# Sequence edits in a nanobody designed against a plasmid stabilization protein

The target is a plasmid stabilization protein from Alphaproteobacteria.

Target sequence: MTGYRLSPEAEKDVHFIRLYLTKNGGARVARYVLRELRQAIRLLAERPEIGHSRADLTDAPVKFWSVFSYLIIYDPVSTPLSVVRVLHGRRDVEHDLAEALPNSKSGN

Starting nanobody (VHH), numbered sequentially along the chain: QLQLVESGGGLVQAGGSMRLSCAASGSILLYEYGWHRQAPGKQRELVAAINFYRTSYDDSVKGRFTISRDNTKNTVYLQMNSLKVEDTAVYYCARLSLGKGEADYWGQGTQVTVSS

Co-folded model of the target and the binder:
Amino acid sequence: MTGYRLSPEAEKDVHFIRLYLTKNGGARVARYVLRELRQAIRLLAERPEIGHSRADLTDAPVKFWSVFSYLIIYDPVSTPLSVVRVLHGRRDVEHDLAEALPNSKSGN
Amino acid sequence: QLQLVESGGGLVQAGGSMRLSCAASGSILLYEYGWHRQAPGKQRELVAAINFYRTSYDDSVKGRFTISRDNTKNTVYLQMNSLKVEDTAVYYCARLSLGKGEADYWGQGTQVTVSS
């Protein structure tokens, strides 16, 4: 309904987060974190410019927004806002960078 | 205000083992934690990190060190096996930053000295 969508990979990320938090923190914690993530994504859909570029992590035209140690990775010029990934911690991005983020640099 | 308190350091002979503990004053569940070390005259370096999904290690300690955590005790651990003289350093527990800095919070550090 609103102006965002999750990539297939981001859908899997959120599903894994729900399962992992339910197991390790309980359903209440999982629901709380998922609500915080959803609210953040809705904010980014309204104000896509507020995230941060991370040239130290990628040349892809994506921005980053954090909730706790979760990183929301999104395309700021997409309509509806495209959420590319939702990862936990900088180590997840550094570990899986090629799989985590598409190379979308223009000029190739 | 999060407080991190390391314990378990000391003197150990090369080839020996030691476990460091990091007690956090709040919940560790939602955050990424790490152990850094700083040898005399060297920069502080990340040794191991843990988040929900995975652990990661500097190449110099892979296979010898294991990071773990107990979410019910809000404690992060570093098991150090097959210790070498070059592992001698002050070890710091940290809640890792997602921003430009390395960490949002640091412990006071605990000395680990490995004698030959």
């Amino acid at each position: 309904m609103t102006g965002y969508r999750l990539s297939p990979e981001a859908e899997k990320d959120v599903h894994f987060i729900r399962l992992y938090l339910t197991k390790n923190g309980g359903a209440r914690v999982a629901r709380y974190v998922l609500r915080e993530l959803r609210q953040a994504i809705r904010l980014l859909a309204e104000r896509p410019e507020i995230g941060h570029s991370r040239a130290d992590l990628t040349d892809a035209p994506v921005k980053f927004w954090s909730v706790f140690s979760y990183l929301i990775i999104y395309d700021p010029v997409s309509t509806p806002l495209s959420v590319v990934r939702v990862l936990h911690g900088r180590r997840d991005v550094e570990h899986d960078l090629a799989e985590a983020l598409p190379n979308s640099k223009s000029g190739n | 205000q999060l407080q991190l308190v390391e314990s378990g350091g000391g003197l150990v002979q090369a080839g020996g083992s030691m476990r460091l503990s990091c007690a956090a004053s709040g919940s560790i569940l939602l955050y990424e934690y790490g152990w850094h070390r700083q040898a005399p005259g060297k920069q502080r370096e990340l040794v191991a990190a843990i988040n929900f999904y995975r652990t990661s290690y500097d190449d110099s300690v892979k296979g010898r060190f294991t990071i773990s955590r107990d979410n019910t005790k809000n404690t992060v651990y570093l098991q150090m096996n097959s210790l070498k003289v070059e592992d001698t350093a002050v070890y710091y527990c940290a809640r890792l930053s997602l921003g430009k800095g390395e960490a949002d919070y640091w412990g006071q550090g605990t000395q680990v000295t490995v004698s030959s």

All structures and all effects of the edits are inferred from computational predictions, and none is measured.

Variant 1. The edit is Leu30Phe, in CDR1 of the starting design, which is the current lead. Binder Leu30 rests against target Val33 and Phe68, and makes backbone hydrogen bonds with target Ser69 and His88. Predicted affinity falls sharply. The variant cannot be placed reliably on the target, so its contacts are unknown. A rigid ring may be too bulky to take the leucine's place without displacing the loop.

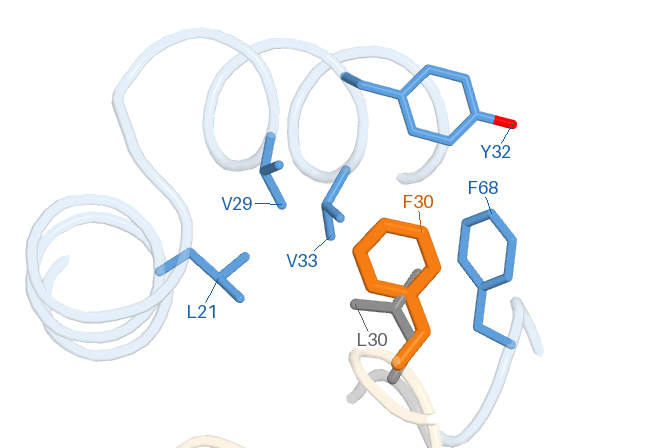
Leu30Phe, with the old side chain in gray, the new one in orange, and target Leu21, Val29, Tyr32, Val33 and Phe68 in blue. Dashes in these pictures mark polar contacts in a single prediction; the text goes by what most predictions agree on, which may be fewer bonds.

Variant 2. The edits are Tyr31Asn + Glu32Leu + Asn51Gln + Arg54Leu. In the binder's CDR1, Tyr31 touches target Phe68 and Ser69, and Glu32 hydrogen-bonds to the target Arg90 backbone. In CDR2, Asn51 hydrogen-bonds to target His88 and Asp92, and Arg54 forms salt bridges with target Asp92 and Asp96. The variant scores far below the current lead. No dependable binding mode emerges, plausibly in part because leucines cannot replace the polar interactions of two charged side chains.

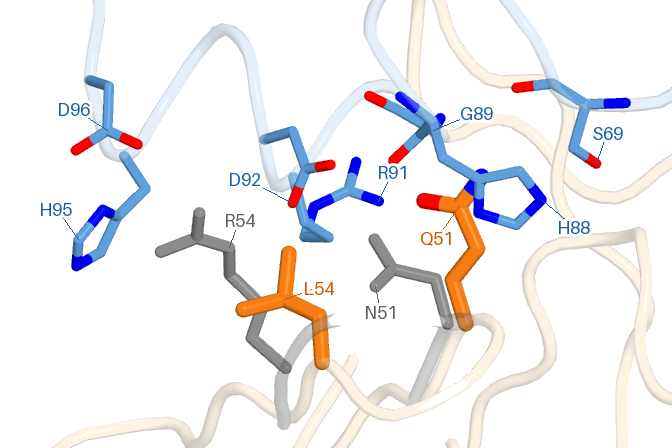
Arg54Leu and Asn51Gln, overlaid on the earlier pose near target His88, Asp92, His95 and Asp96.

Variant 3. Tyr31Leu + Arg54Lys + Leu98Phe + Gly101Leu changes the ring beside target Phe68, the partner of target Asp92 and Asp96, and part of CDR3. There, binder Leu98 sits among target Ser69, Leu71, Gly89 and Arg90, while binder Gly101 only grazes that arginine. The result is a large predicted loss, and the complex is poorly defined. Keeping charge and hydrophobic character is apparently not enough, perhaps because side-chain shape matters too.

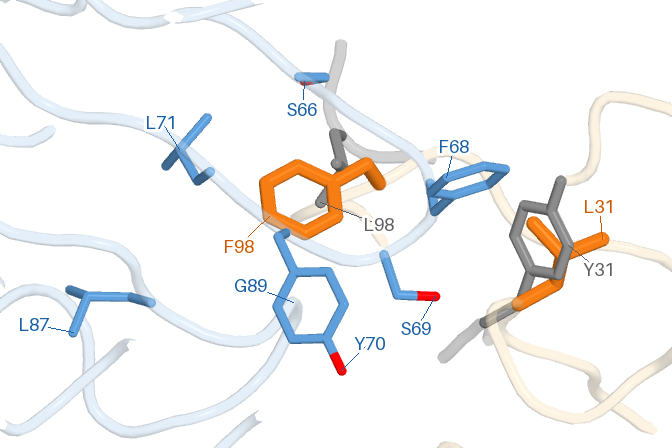
Leu98Phe and Tyr31Leu, with target Phe68, Ser69, Leu71 and Gly89.

Variant 4. The edits are Glu32Asp + Phe52Asp + Arg54Ser + Gly99Ala. Binder Phe52 lies against target Tyr20, Leu21, Tyr70 and His88. Binder Glu32 and Gly99 hydrogen-bond to target Arg90, and binder Arg54 pairs with the target aspartates. This is a poorer predicted binder than the current lead. Its placement is uncertain, but putting a carboxylate on a largely aromatic patch and removing the salt bridges are both likely costs.

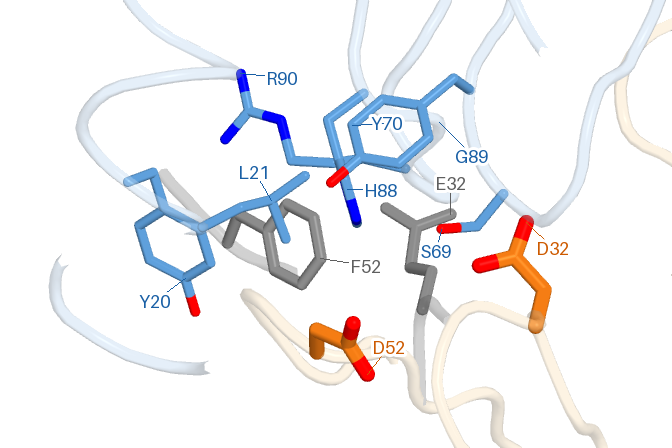
Glu32Asp and Phe52Asp, with target Tyr20, Leu21, Tyr70, His88 and Arg90.

Variant 5. Glu32Asp + Asn51Phe + Arg54Lys + Leu96Lys alters three polar binder residues that engage the target stretch from His88 to Asp96, along with binder Leu96, which has no persistent target contact. The calculation strongly disfavors the combination and yields no trustworthy arrangement. A shorter acid, a ring in place of an amide and an amine in place of a guanidinium could each disturb the hydrogen bonding along that stretch.

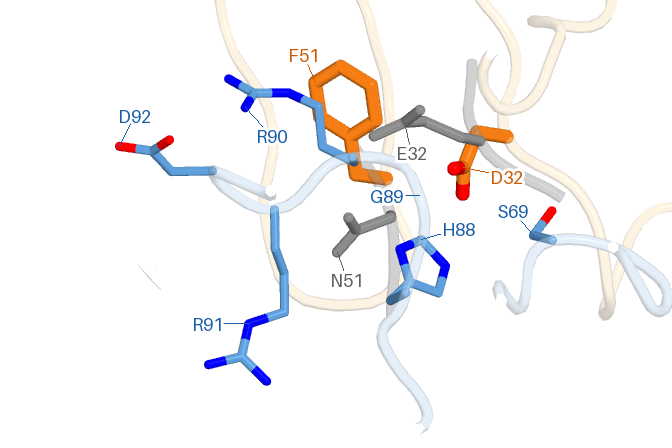
Glu32Asp and Asn51Phe, with target Ser69 and His88 through Asp92.

Variant 6. The edits are Tyr31Leu + Asn51Tyr + Phe52Lys + Ser56Tyr. Binder Tyr31 meets target Phe68, and binder Asn51 bonds to target His88 and Asp92. Binder Phe52 covers target Tyr20 and Leu21, while binder Ser56 just reaches target Arg91. Predicted affinity drops steeply, and the new contacts cannot be assigned. Trading the Phe52 ring for a charge on a nonpolar surface is one possible cause, though the edits are not separated.

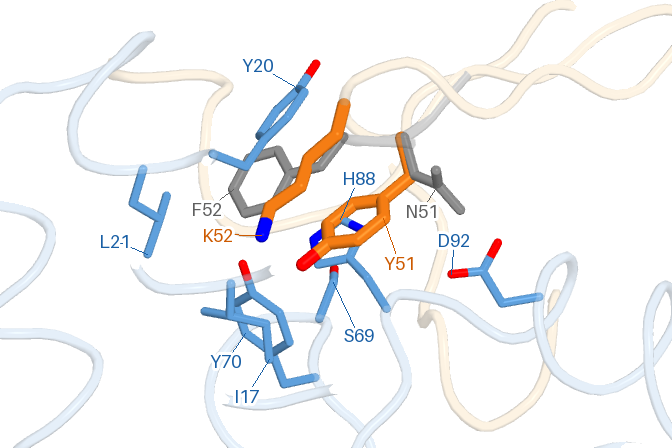
Asn51Tyr and Phe52Lys, overlaid on the earlier pose near target Tyr20, Leu21, His88 and Asp92.

Variant 7. Glu32Thr is made alone. Binder Glu32 lies along target Gly89 and Arg91, bonds to the target Arg90 backbone and has a backbone hydrogen bond with target Ser69. The variant is a much poorer predicted binder, with no settled position on the target. Threonine is short and uncharged, and probably cannot reach the target backbone as the glutamate does.

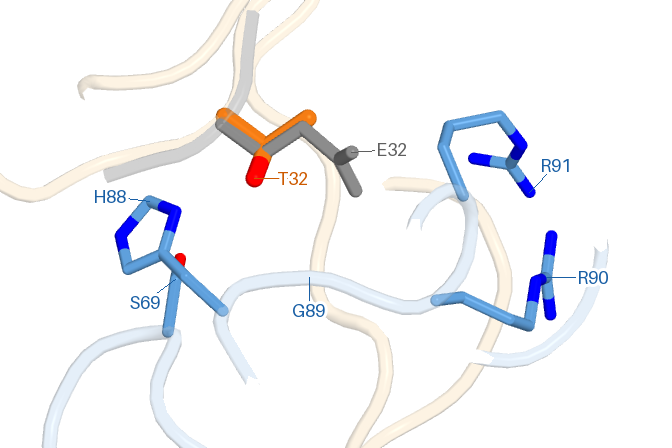
Glu32Thr, overlaid on the earlier pose near target Ser69, Gly89, Arg90 and Arg91.

Variant 8. Tyr31Ser + Phe52Ser + Arg54Leu + Leu98Asp spans all three CDRs. The original residues contact target Phe68, Tyr20, Asp92 and Leu71, respectively, among others. A large predicted loss follows, and the binding geometry is unresolved. Removing both rings and the salt bridges while making position 98 acidic presumably leaves too little that complements the target.

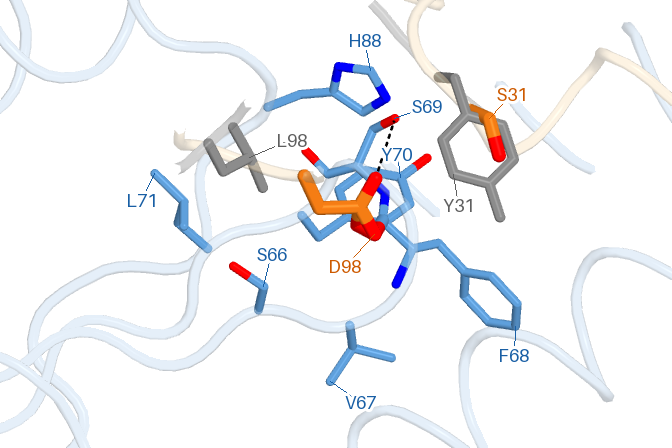
Leu98Asp and Tyr31Ser, with target Ser66, Phe68, Ser69 and Leu71.

Variant 9. The edits are Leu30Val + Tyr31His + Asn51Ser + Arg54Tyr. Binder Leu30 and Tyr31 share target Phe68, and binder Asn51 and Arg54 share target Asp92. The variant scores below the current lead. Without a reliable complex the cause is open, but the smaller side chains at 30, 31 and 51 may fall short of their partners, and tyrosine cannot form a salt bridge.

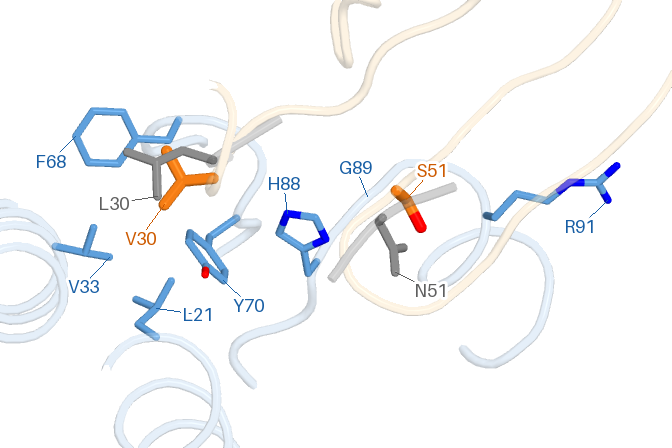
Leu30Val and Asn51Ser, with target Val33, Phe68, Tyr70 and His88.

Variant 10. Asn51His replaces the binder amide that lies against target His88 and hydrogen-bonds to its backbone and to target Asp92. Predicted affinity falls, and the variant's orientation is uncertain. Histidine can also donate and accept hydrogen bonds, so the difficulty may be fitting its larger ring so close to the target loop.

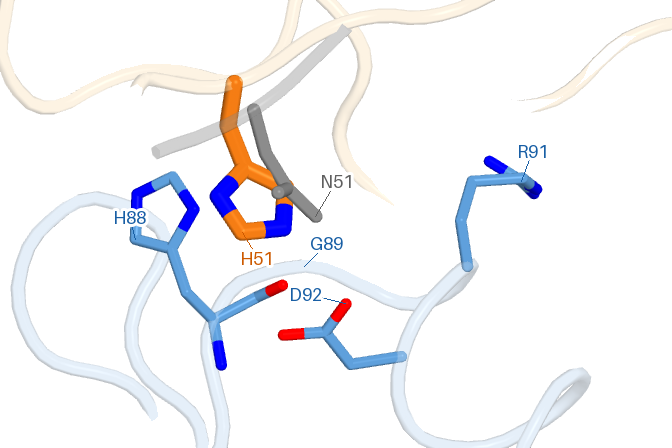
Asn51His, overlaid on the earlier pose near target His88, Gly89, Arg91 and Asp92.

Variant 11. The edits are Leu29Trp + Leu30Asp + Tyr31Arg + Gly99Tyr. Binder Leu29 brushes target Asn24, Gly25 and Val29. Binder Leu30 and Tyr31 together cover target Val33, Phe68 and Ser69, and binder Gly99 has a backbone hydrogen bond with target Arg90. This set is heavily disfavored by the calculation. No clear interface forms, possibly because two charged residues now face a mostly hydrophobic surface that cannot compensate them for lost water.

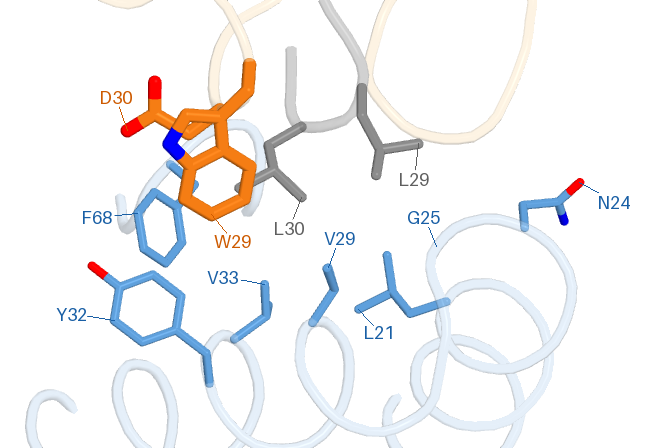
Leu30Asp and Leu29Trp, with target Asn24, Val29, Val33 and Phe68.

Variant 12. Tyr31Asn, part of variant 2, now appears alone, replacing the binder ring that leans on target Phe68 and Ser69. It scores far below the current lead, and its contacts cannot be read with confidence. A small amide probably cannot supply the broad surface that tyrosine offers to Phe68, although an effect on the shape of CDR1 is also possible.

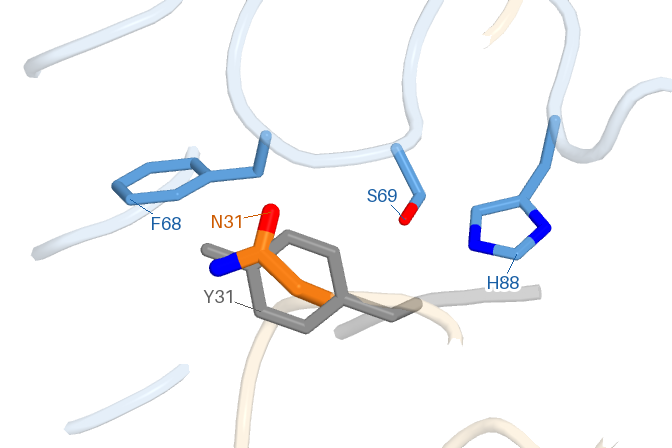
Tyr31Asn, with target Phe68, Ser69 and His88.

Variant 13. The edit is Leu98Arg. Binder Leu98 nestles among target Ser69, Leu71, Gly89 and Arg90, with a backbone hydrogen bond to the target's Arg54. The predicted loss is large, and no convincing complex results. A long cation likely suits this site poorly, since it gives up compact nonpolar packing and approaches the target's own arginines.

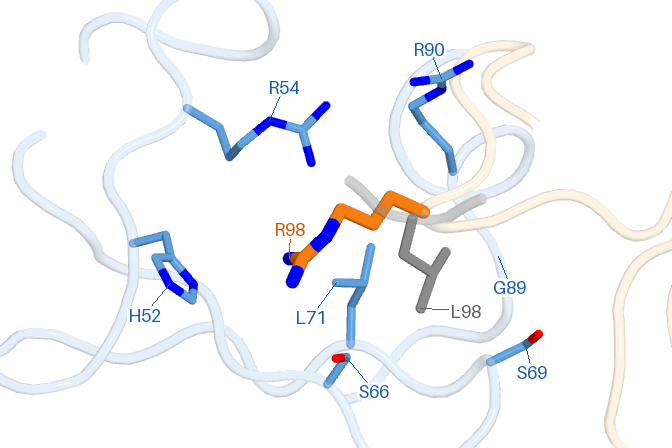
Leu98Arg, overlaid on the earlier pose near target Arg54, Ser69, Leu71 and Arg90.

Variant 14. The edit is Ser97Asn, at a CDR3 residue in marginal contact with target Arg90. Predicted affinity rises sharply, and the variant becomes the current lead. Binder Asn97 hydrogen-bonds to Ser66 on a target strand, and the nanobody shifts. Binder Leu30 gains contact with target Tyr32 and exchanges its backbone bond to target His88 for another to target Ser69. Binder Glu32 now lies against target Arg90 in place of Arg91 and loses its backbone bond to Ser69. The longer amide plausibly reaches a partner that serine cannot, though the gain may also reflect the wider rearrangement.

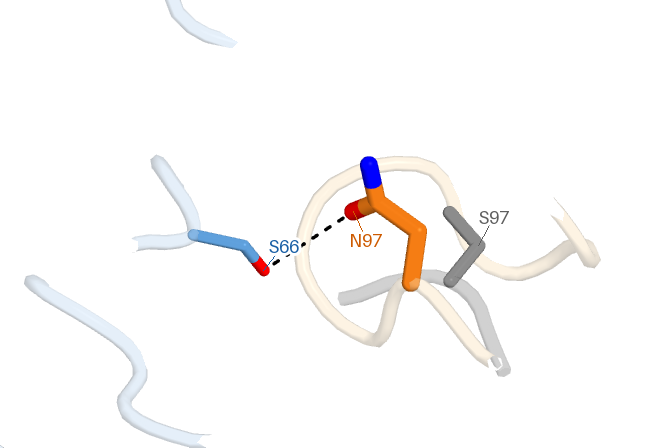
Ser97Asn and target Ser66, with the unedited binder overlaid on the variant's pose.

Variant 15. Tyr53Arg is added to the Asn97 design, in which binder Tyr53 contacts target Tyr20, Tyr70 and His88 and hydrogen-bonds to Tyr70. The result is a far poorer predicted binder. Binder Arg53 forms salt bridges with target Asp13 and Asp96 and touches target Phe16, but comes close to the like charge of target Arg85. The nanobody moves, bringing its Leu29 and Leu30 onto target Leu21. Binder Leu30 loses target Tyr32 and a bond to target Ser69, and binder Glu32 loses target Gly89. The new salt bridges apparently do not repay the lost aromatic packing and the displacement of CDR1.

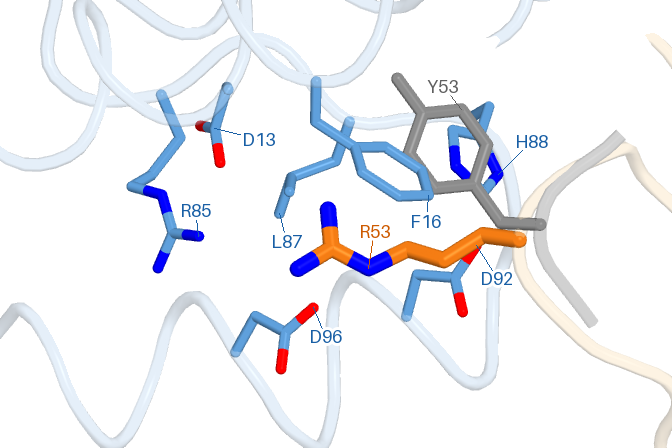
Tyr53Arg near target Asp13, Phe16, Arg85 and Asp96, with the unedited binder overlaid on the variant's pose.

Variant 16. The edits are Tyr31Val + Tyr53Ile + Gly99Glu + Gly101Asp. In the current lead, binder Tyr31 touches target Phe68, and binder Tyr53 sits among target Tyr20, Tyr70 and His88. Binder Gly99 has a backbone hydrogen bond with target Ser66, and binder Gly101 skims target Arg54. The variant scores far lower and has no well-defined placement. The branched side chains may be poor substitutes for the rings, and two new acids may disturb CDR3.

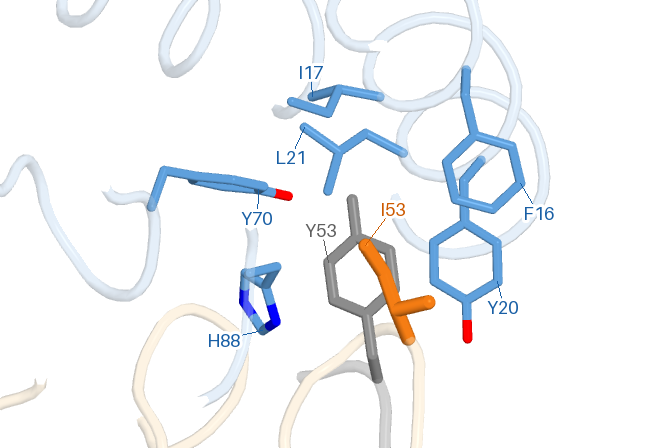
Tyr53Ile, with target Phe16, Tyr20, Tyr70 and His88.

Variant 17. The edits are Tyr53Arg + Ser56Tyr + Gly99Ala + Lys100Arg. Binder Tyr53 occupies the aromatic patch around target Tyr70, and binder Ser56 lightly touches target Arg90. Binder Gly99 bonds to target Ser66, and binder Lys100 rests on target His52. This is a predicted gain, and all four edits pass into the current lead. Binder Arg53 lies against target Phe16 and Tyr20 and forms a salt bridge with target Asp92, while binder Tyr56 spreads over target Arg90, Arg91 and Glu94. Binder Ala99 keeps the backbone bond and adds packing against target Phe64, Trp65 and Ser66, and binder Arg100 stays on His52. Binder Glu32 gains contact with target Ser69, and binder Thr55 gains a backbone bond to target Arg91, although binder Arg54 now sits near that like charge. Since Tyr53Arg alone is strongly disfavored, the added packing at 56 and 99 may offset its cost or hold the arginine in a better place, but no single edit can be credited.

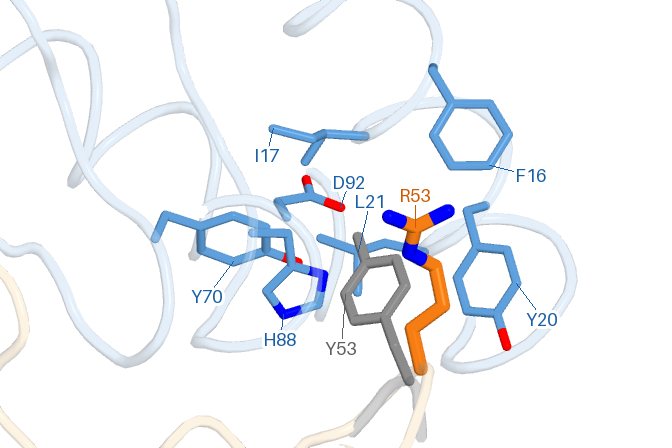
Tyr53Arg, with target Phe16, Tyr20, Tyr70 and Asp92.

Variant 18. The edits are Leu30Phe + Phe52Asp + Tyr56Asn + Ala99Asn. Binder Leu30 fits against target Tyr32, Val33 and Phe68, and binder Phe52 against target Tyr20, Leu21, Asn24 and Gly25. Binder Tyr56 and Ala99 make the contacts just described. Predicted affinity falls a long way, and the pose changes. Binder Phe30 reaches target Leu21, Val29 and Tyr70 but leaves Tyr32, and binder Asp52 hydrogen-bonds to target Tyr70 and His88. Binder Asn56 retains only target Arg91, and binder Asn99 only target Ser66. Binder Glu32 loses its bond to the target Arg90 backbone. Although binder Asn51 regains its bond to target Asp92, the added polar contacts seem not to make up for the reduced packing and an acid placed among aromatic rings.

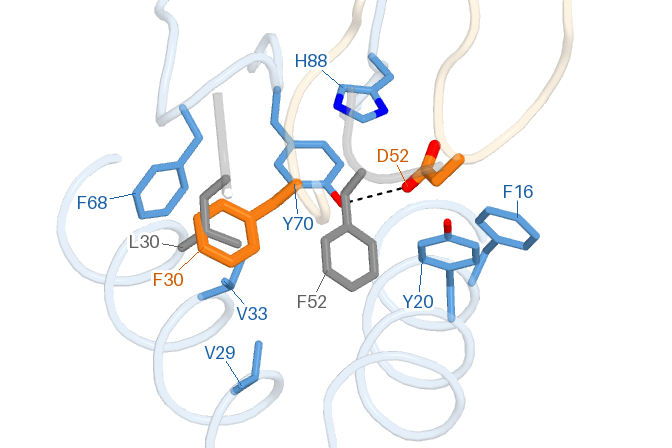
Leu30Phe and Phe52Asp, with target Tyr20, Val33, Phe68, Tyr70 and His88.

Variant 19. The edits are Arg53Phe + Tyr56Ser + Asn97Ile + Ala99Gly. Binder Arg53 pairs with target Asp92, binder Tyr56 covers target Arg90, Arg91 and Glu94, and binder Asn97 and Ala99 hold the target strand at Ser66. The calculation strongly disfavors the variant and cannot position it reliably. The likely reason is cumulative, because phenylalanine cannot form the salt bridge, isoleucine has no side-chain hydrogen bond to offer, and serine and glycine present less surface.

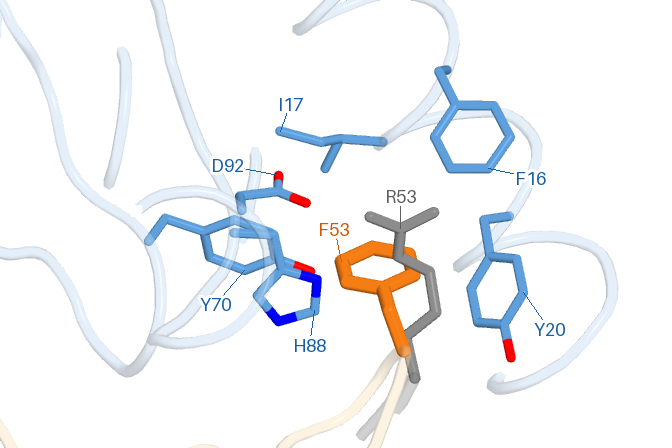
Arg53Phe, overlaid on the earlier pose near target Phe16, Tyr20, His88 and Asp92.

The best design overall is variant 17. It differs from the starting nanobody by Tyr53Arg + Ser56Tyr + Ser97Asn + Gly99Ala + Lys100Arg, is a far better predicted binder, and has a confidently modelled interface.

Final sequence: QLQLVESGGGLVQAGGSMRLSCAASGSILLYEYGWHRQAPGKQRELVAAINFRRTYYDDSVKGRFTISRDNTKNTVYLQMNSLKVEDTAVYYCARLNLARGEADYWGQGTQVTVSS

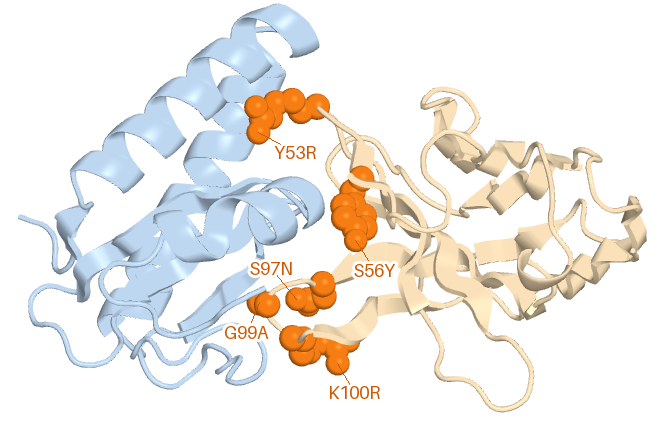
The whole final complex, with the target in pale blue, the binder in pale orange and the side chains that differ from the start as orange spheres.

In CDR1, the predictions favor a leucine at 30 against target Tyr32, Val33 and Phe68, a tyrosine ring at 31 beside Phe68, and a glutamate at 32 long enough to reach the target Arg90 backbone. In CDR3, they favor an asparagine at 97 that hydrogen-bonds to target Ser66, the only gain traced to a single edit, and a nonpolar leucine at 98 against target Leu71 and Gly89. In CDR2, a compact asparagine at 51 is preferred beside target His88.

Evidence from combined edits, which is less direct, supports a phenylalanine at 52 on the target helix around Tyr20 and an arginine at 54 paired with target Asp92. It also supports a tyrosine at 56 over target Arg90 and Arg91, and an alanine at 99 against the target strand from Phe64 to Ser66. Arginine at 53 is favored only together with the edits at 56, 99 and 100.

The calculations argue against rings at 30 or 51, smaller side chains at 31 or 32, and charge at 98 or, less certainly, at 30 and 52. New salt bridges and hydrogen bonds do not ensure a predicted gain, and here they are favored when CDR1 and CDR3 keep or extend their hold on the target.